Engineer: The target is UPF0146 protein MJ0688 from Methanocaldococcus jannaschii: MNVKIIVEFIKKFAEENNCKKIAEIGIGFKFDVARELSKYFDLIAIDINEKAIEKAKLLGLNAYKDDLFNPNISLYKNIDLIYSIRPPRDLQPYILDLSKKVNANLIIRPLLNEMPIKELKLKNYKGEVFYIKEKQI

The starting nanobody, numbered sequentially along its chain, is: QVQLVESGGGLVQAGGSLRLSCAASGFTFSSYAMGWYRQAPGKQRELVAAIDSGGETRYGDFVKGRFTISRGNAKNTVYLQMNSLSVEDTAVYYCATESYEDFYSDTYDYWGQGTQVTVSS

In silico complex, binder last:
């Protein structure tokens, strides 16, 4: 996983789509991407694991606990872009559903070679593979 | 230690076929999604084909039905059948995988050395 290329792609995509507020879903304990992107965007970090959220807050991230199987929709008000890095396969339909409910762009970077939901468009970028959905205008 | 070794590349005329193989060792092959990538001179590396542990496949848009990825789990090998080759398919082809480690470790990217495919007109 190339953190620099992932940050570069998400930043480029967000700028091209006029995104100001973004959310990382399923941040876990890997904060490098979010910490870099938070320099450019109003970012929230989301996970169900309370210890991951505590650690994210200690590192200066705006982090919230949420269960994507039953999400608190108000957390995502005015989010322009949702992105998720290596989400569990069973979580991906719920991430997609959330992105539709709040009309946000979506980027998933799965584990290399893993198959995301077929609705998402494959993008090759500098050796990384992303799967995207653009919001409805 | 993880090793991925590509073979089957070479020189072929346009319209021809090649079958690439990637022999894998040092991990539980059947549990991992496997992929073929390519890089032409002066171009960025790109996904050609991926196959998950359940045998589901995905292809880069440029493949247009010409290539088929498959896996032989008993032989720890992933294959790429390439048909209807054109000069635009000239590249080094790489086999690759990524795994999760335990909760406190980074994931690892594993790449083979590559095999050259050259398509002449």
């Amino acid at each position: 996983m190339n953190v620099k290329i992932i940050v570069e792609f998400i930043k480029k995509f967000a700028e091209e789509n006029n995104c100001k507020k973004i959310a990382e879903i399923g941040i876990g304990f890997k904060f490098d991407v979010a910490r870099e992107l938070s320099k450019y965007f109003d970012l929230i970090a989301i996970d169900i694991n309370e210890k991951a959220i505590e650690k994210a807050k200690l590192l200066g991230l705006n982090a919230y606990k949420d269960d994507l199987f039953n999400p608190n929709i108000s957390l995502y008000k005015n989010i322009d872009l949702i992105y998720s890095i290596r989400p569990p396969r069973d979580l991906q339909p719920y991430i997609l559903d959330l992105s539709k409910k709040v009309n946000a762009n979506l980027i998933i970077r799965p584990l290399l070679n893993e198959m995301p939901i077929k609705e998402l468009k494959l993008k090759n970028y500098k050796g990384e593979v992303f799967y995207i959905k653009e919001k409805q205008i | 230690q993880v090793q991925l070794v590509e073979s089957g590349g070479g020189l072929v005329q346009a319209g021809g076929s090649l079958r690439l193989s990637c022999a894998a060792s040092g991990f539980t092959f059947s549990s991992y999604a496997m992929g073929w990538y390519r890089q032409a001179p002066g171009k960025q590396r790109e996904l050609v084909a991926a196959i998950d542990s359940g045998g589901e496949t995905r292809y880069g848009d440029f493949v247009k039905g010409r290539f088929t990825i498959s896996r032989g789990n008993a032989k720890n090998t992933v294959y790429l059948q390439m048909n209807s080759l054109s000069v635009e398919d000239t590249a080094v082809y790489y086999c690759a995988t990524e795994s999760y480690e335990d909760f406190y470790s980074d994931t690892y990217d594993y790449w083979g050395q590559g095999t050259q495919v050259t398509v002449s007109s």

All structures and binding changes here are computed predictions, not measurements.

What happens on mutating the binder's aspartate 52 to serine, in CDR2?

Analyst: The modelled interface deteriorates, so the starting design remains our reference. Asp52 rests against the target's Met115, but the mutant's placement is too uncertain to say what serine does instead.

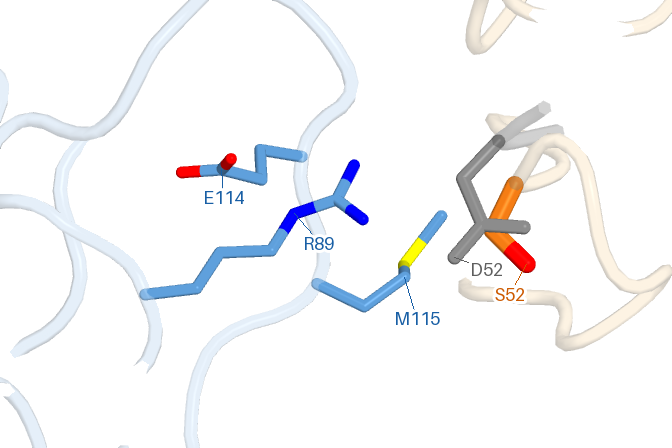
Aspartate 52 to serine near target Arg89, Glu114 and Met115, with the old side chain gray, the new one orange and target residues blue. Each close-up shows one of several predicted models, with close polar atoms joined by dashes; the description keeps to bonds found in a majority of the models.

Engineer: What about glutamate 56 to aspartate in CDR2, with serine 99 to threonine in CDR3?

Analyst: The pair is predicted to be tolerated without benefit, and the reference stands. Glu56 contacts the target's Met115 and forms a salt bridge with its Lys118, while the shorter aspartate only grazes Met115. Position 99 contributes little contact either way.

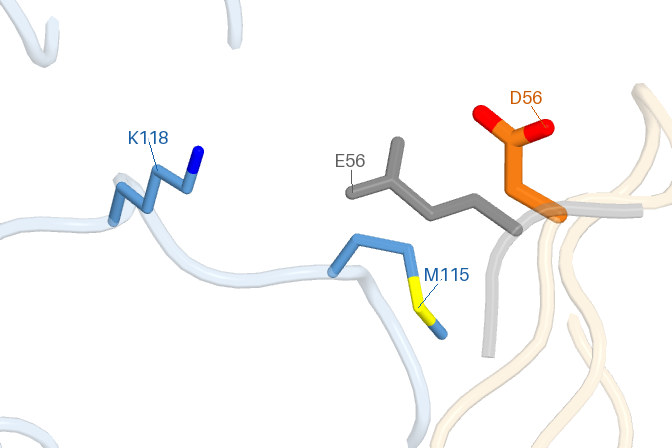
Glutamate 56 to aspartate, with target Met115 and Lys118.

Engineer: And serine 105 to tryptophan, in CDR3?

Analyst: That is expected to help slightly, and it becomes the reference. Neither residue holds a steady target contact here, so the contacts don't explain the gain.

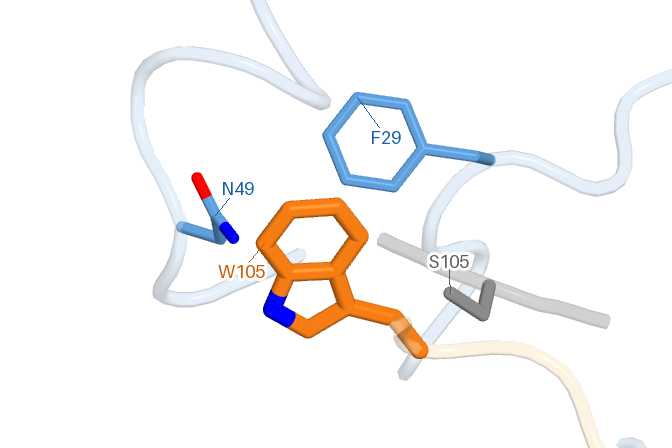
Serine 105 to tryptophan, with target Phe29 and Asn49.

Engineer: How does serine 99 to threonine do alone?

Analyst: The modelled interface is about as good as before, so the mutation is dropped. Neither side chain engages the target. Elsewhere, binder Asp52 and Ser53 gain polar contacts with target Arg89, to no net benefit.

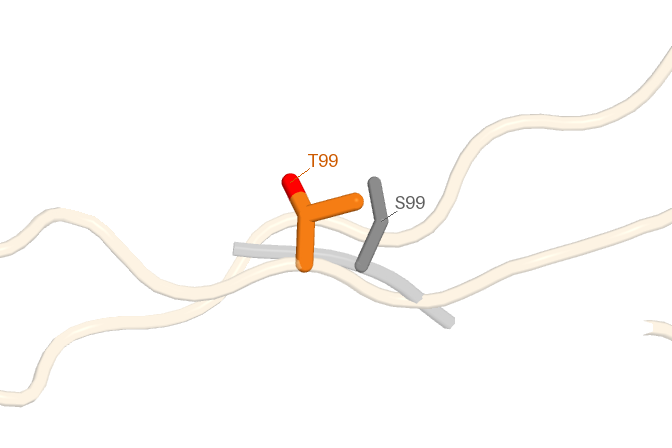
Serine 99 to threonine, with no target residue close enough to draw.

Engineer: Suppose we change threonine 107 to aspartate, in CDR3?

Analyst: It is predicted to be tolerated, leaving the reference unchanged. A salt bridge replaces the hydrogen bond to target Arg86, apparently an even trade.

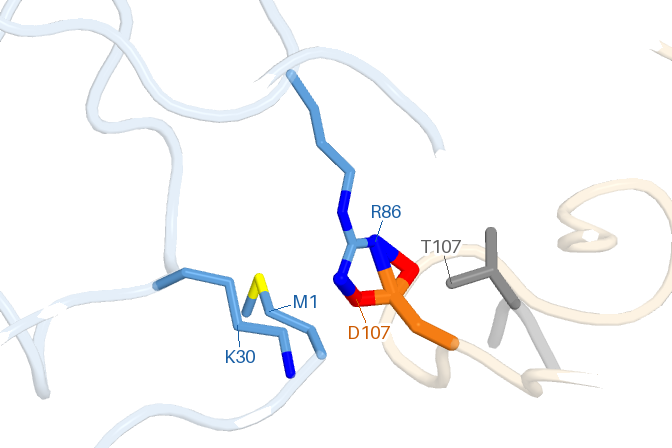
Threonine 107 to aspartate, with target Met1, Lys30 and Arg86.

Engineer: What of glutamate 56 to aspartate with tyrosine 108 to threonine, in CDR3?

Analyst: This design is expected neither to help nor to hurt, and isn't kept. Asp56 again loosens the contact with target Met115, while neither residue at 108 has a stable partner on the target.

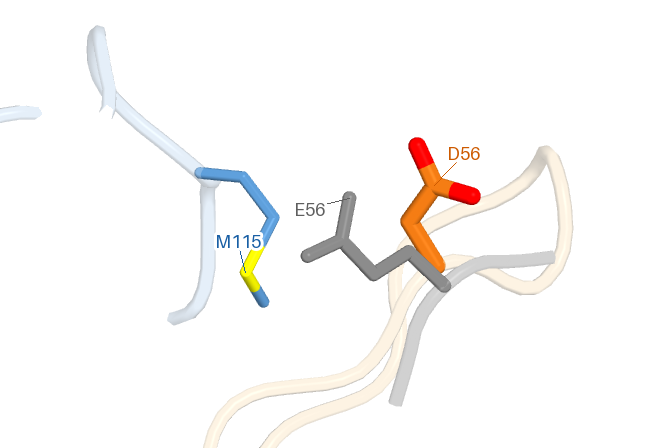
Glutamate 56 to aspartate, beside target Met115.

Engineer: And glutamate 101 to threonine, in CDR3?

Analyst: The modelled interface improves, giving a new reference. Neither residue contacts the target steadily, but the backbone of binder Trp105 gains a hydrogen bond to target Arg86, while binder Glu98 loses its salt bridge to that arginine. The effect may be indirect, through how the loop settles.

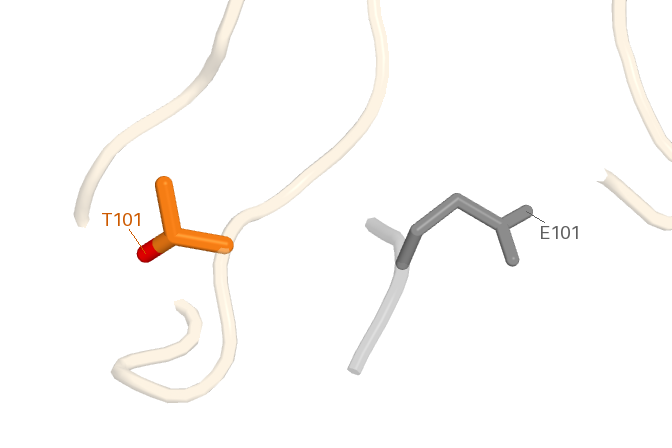
Glutamate 101 to threonine, with no target residue near enough to show.

Engineer: How about glutamate 56 to aspartate, framework glycine 60 to alanine, and CDR3 aspartate 102 to glutamate?

Analyst: Together they are predicted to be tolerated, with no gain, so the reference holds. Asp56 and Ala60 merely brush the target's Met115 and Asn124, respectively, and position 102 stays unengaged.

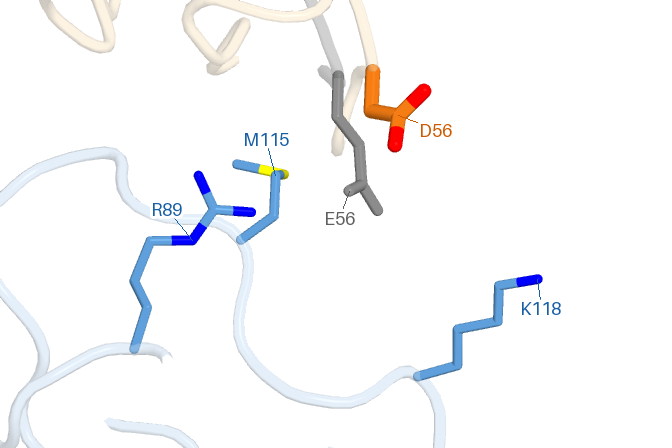
Glutamate 56 to aspartate, with target Arg89, Met115 and Lys118.

Engineer: What if glycine 60 to alanine accompanies tyrosine 108 to threonine?

Analyst: That pairing is expected to hurt and is discarded. Neither position has much target contact before or after. Elsewhere, binder Tyr37 loses its contact with target Leu112 and binder Arg58 changes partners, suggesting a shifted fit. Neither mutation can be blamed alone.

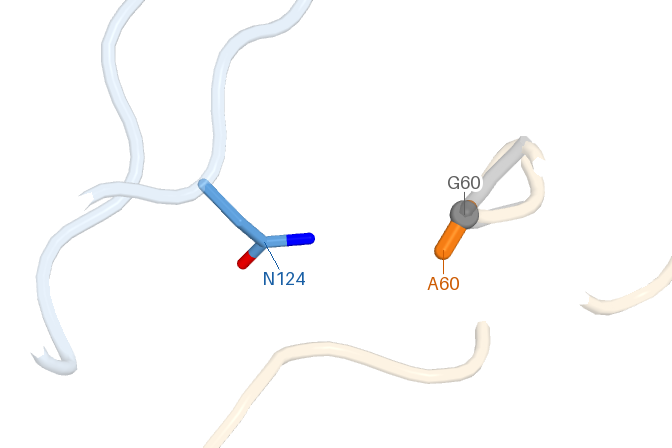
Glycine 60 to alanine, beside target Asn124.

Engineer: And aspartate 52 to serine with aspartate 102 to glutamate?

Analyst: The modelled interface deteriorates, so we keep the reference. Serine gives up the salt bridge to target Arg89 and most of the contact with Met115, while binder position 102 still has no partner. Those losses may matter in this setting, though the pair doesn't isolate them.

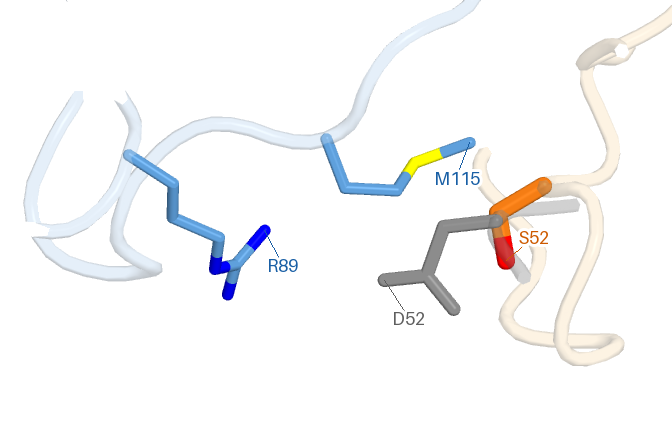
Aspartate 52 to serine, with target Arg89 and Met115.

Engineer: What comes of glutamate 56 to aspartate plus, in CDR3, phenylalanine 103 to serine and tyrosine 104 to glycine?

Analyst: The combination is predicted to be slightly advantageous and becomes the reference. Neither aromatic ring has a steady target contact to lose, and their replacements make none. Asp56 eases away from target Met115, while binder Gln44 gains a hydrogen bond to the target's Lys126 backbone and binder Arg58 meets target Leu122. Which mutation helps is unresolved.

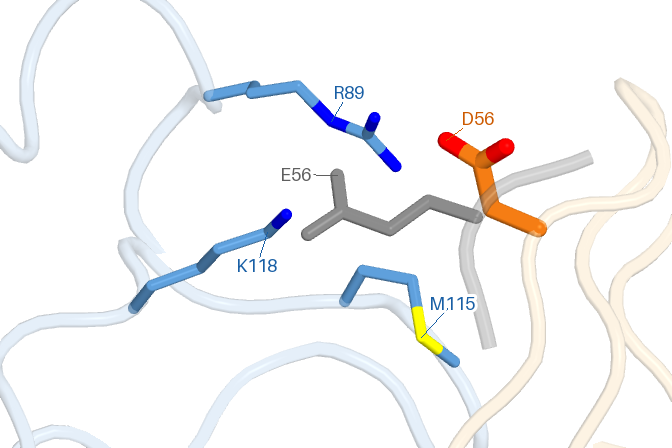
Glutamate 56 to aspartate, near target Arg89, Met115 and Lys118.

Engineer: Consider tyrosine 59 to phenylalanine in CDR2, with tyrosine 100 to leucine, tryptophan 105 to phenylalanine, aspartate 106 to glutamine and threonine 107 to glutamine in CDR3.

Analyst: This design is predicted to be damaging and is set aside. The binder loses Tyr100's contact with target Leu111 and Trp105's with target Phe29. Neutral Gln106 cannot keep the salt bridge to target Lys30, and Gln107 loses the hydrogen bond to target Arg86. Position 59 stays peripheral. Any of the CDR3 losses could contribute.

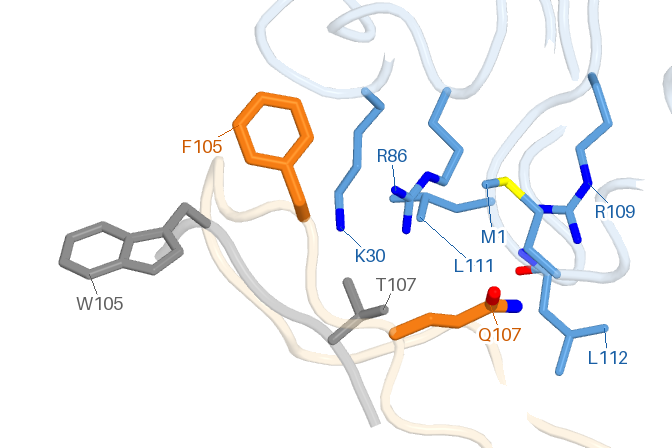
Threonine 107 to glutamine and tryptophan 105 to phenylalanine, with target residues including Lys30, Arg86 and Leu111.

Engineer: What about combining aspartate 52 to serine, glycine 60 to alanine, serine 99 to threonine, aspartate 102 to glutamate and tyrosine 108 to threonine?

Analyst: The modelled interface improves, and all five enter the reference. Ser52 again forfeits the salt bridge to target Arg89, Ala60 skims target Asn124, and the others make no lasting contact. However, binder Tyr32 now lies against target Leu111, and binder Arg58 hydrogen-bonds to the target's Leu120 backbone. Since subsets are neutral or damaging in earlier references, the benefit seems to depend on the surrounding sequence.

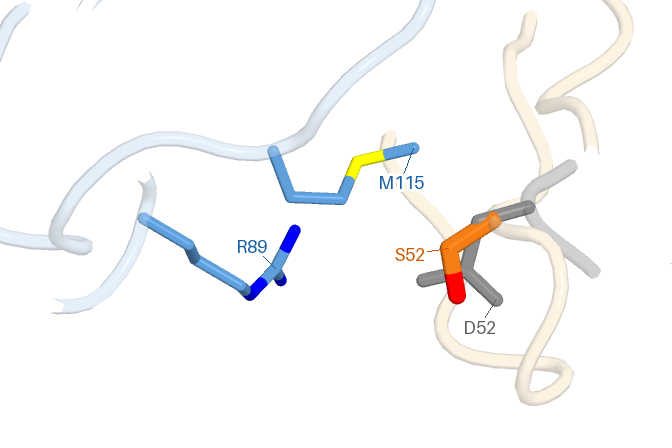
Aspartate 52 to serine, near target Arg89 and Met115.

Engineer: And alanine 33 to threonine, in CDR1, with aspartate 56 to lysine?

Analyst: These are expected to hurt badly, so the reference stays. Thr33 retains contact with target Asn113 and Glu114, but binder Tyr32 loses target Leu111 and binder Trp105 loses its backbone bond to target Arg86. The branched threonine may crowd its site, or lysine may be repelled by the target's nearby Arg89 and Lys118.

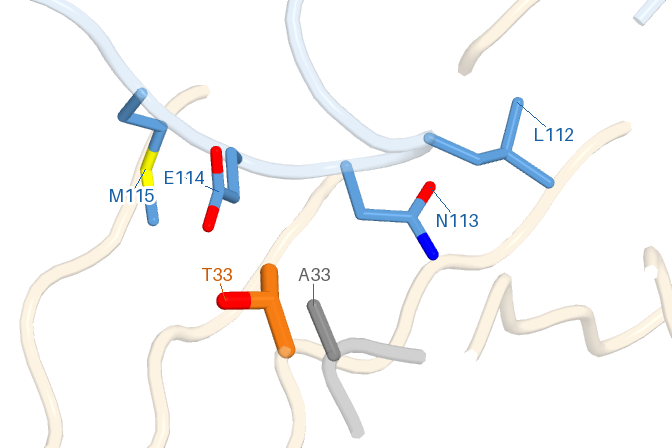
Alanine 33 to threonine, with target Leu112, Asn113, Glu114 and Met115.

Engineer: How does threonine 57 to isoleucine, in CDR2, fare with threonine 107 to glutamate?

Analyst: The modelled interface deteriorates sharply, and neither is kept. Position 57 remains at the fringe of target Met115. Glu107 leaves the target's Arg86 and Leu111 for its Met1. Given aspartate's earlier tolerance, length is a likelier problem than charge, although Ile57 could also contribute.

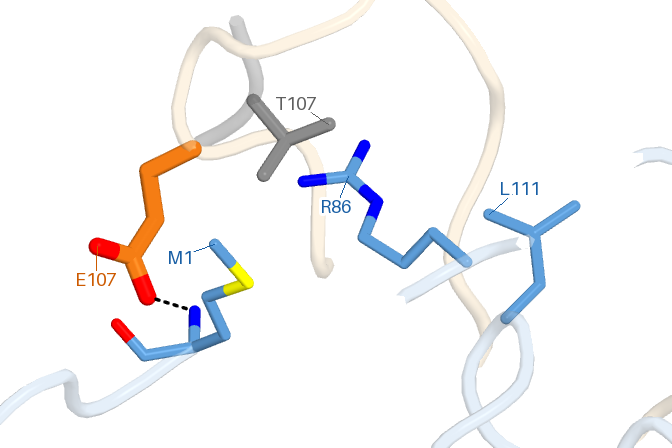
Threonine 107 to glutamate, with target Met1, Arg86 and Leu111.

Engineer: Which design comes out best overall?

Analyst: The current reference, carrying Ser52, Asp56, Ala60, Thr99, Thr101, Glu102, Ser103, Gly104, Trp105 and Thr108. Its modelled interface improves greatly on the starting one, with moderate confidence in the structure. Its sequence is: QVQLVESGGGLVQAGGSLRLSCAASGFTFSSYAMGWYRQAPGKQRELVAAISSGGDTRYADFVKGRFTISRGNAKNTVYLQMNSLSVEDTAVYYCATETYTESGWDTTDYWGQGTQVTVSS

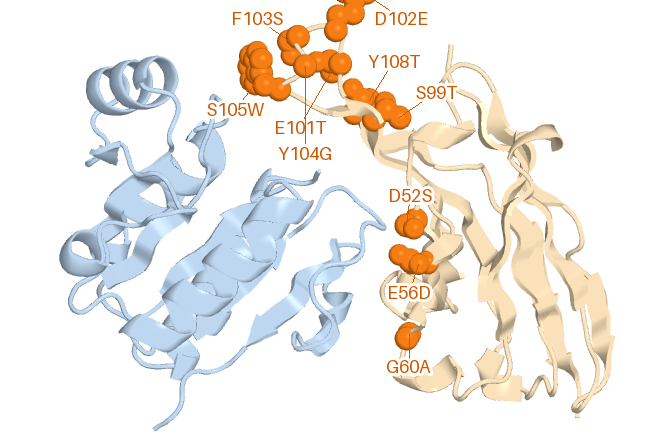
The final complex, with the target pale blue, the binder pale orange and mutated side chains as orange spheres.

Engineer: So what does this target want from a binder?

Analyst: The predictions favor a close fit around the target's loop from Leu111 to Met115. The binder supplies aromatic rings at 32, 37 and 100, small alanines at 33 and 50, and a long arginine at 58. Its Glu98 lies along that loop and pairs with target Arg109. Framework residues 44 to 47 hold the target's Asn124 to Val129 stretch, partly through backbone hydrogen bonds.

In CDR3, they also favor tryptophan at 105 against target Phe29, a short polar residue at 107 beside target Arg86, and threonine over glutamate at 101. They disfavor a larger residue at 33 combined with lysine at 56, and designs with longer side chains at 107, though those results all involve multiple mutations. The salt bridge from position 52 appears dispensable only in some settings, so mutations are best judged in combination.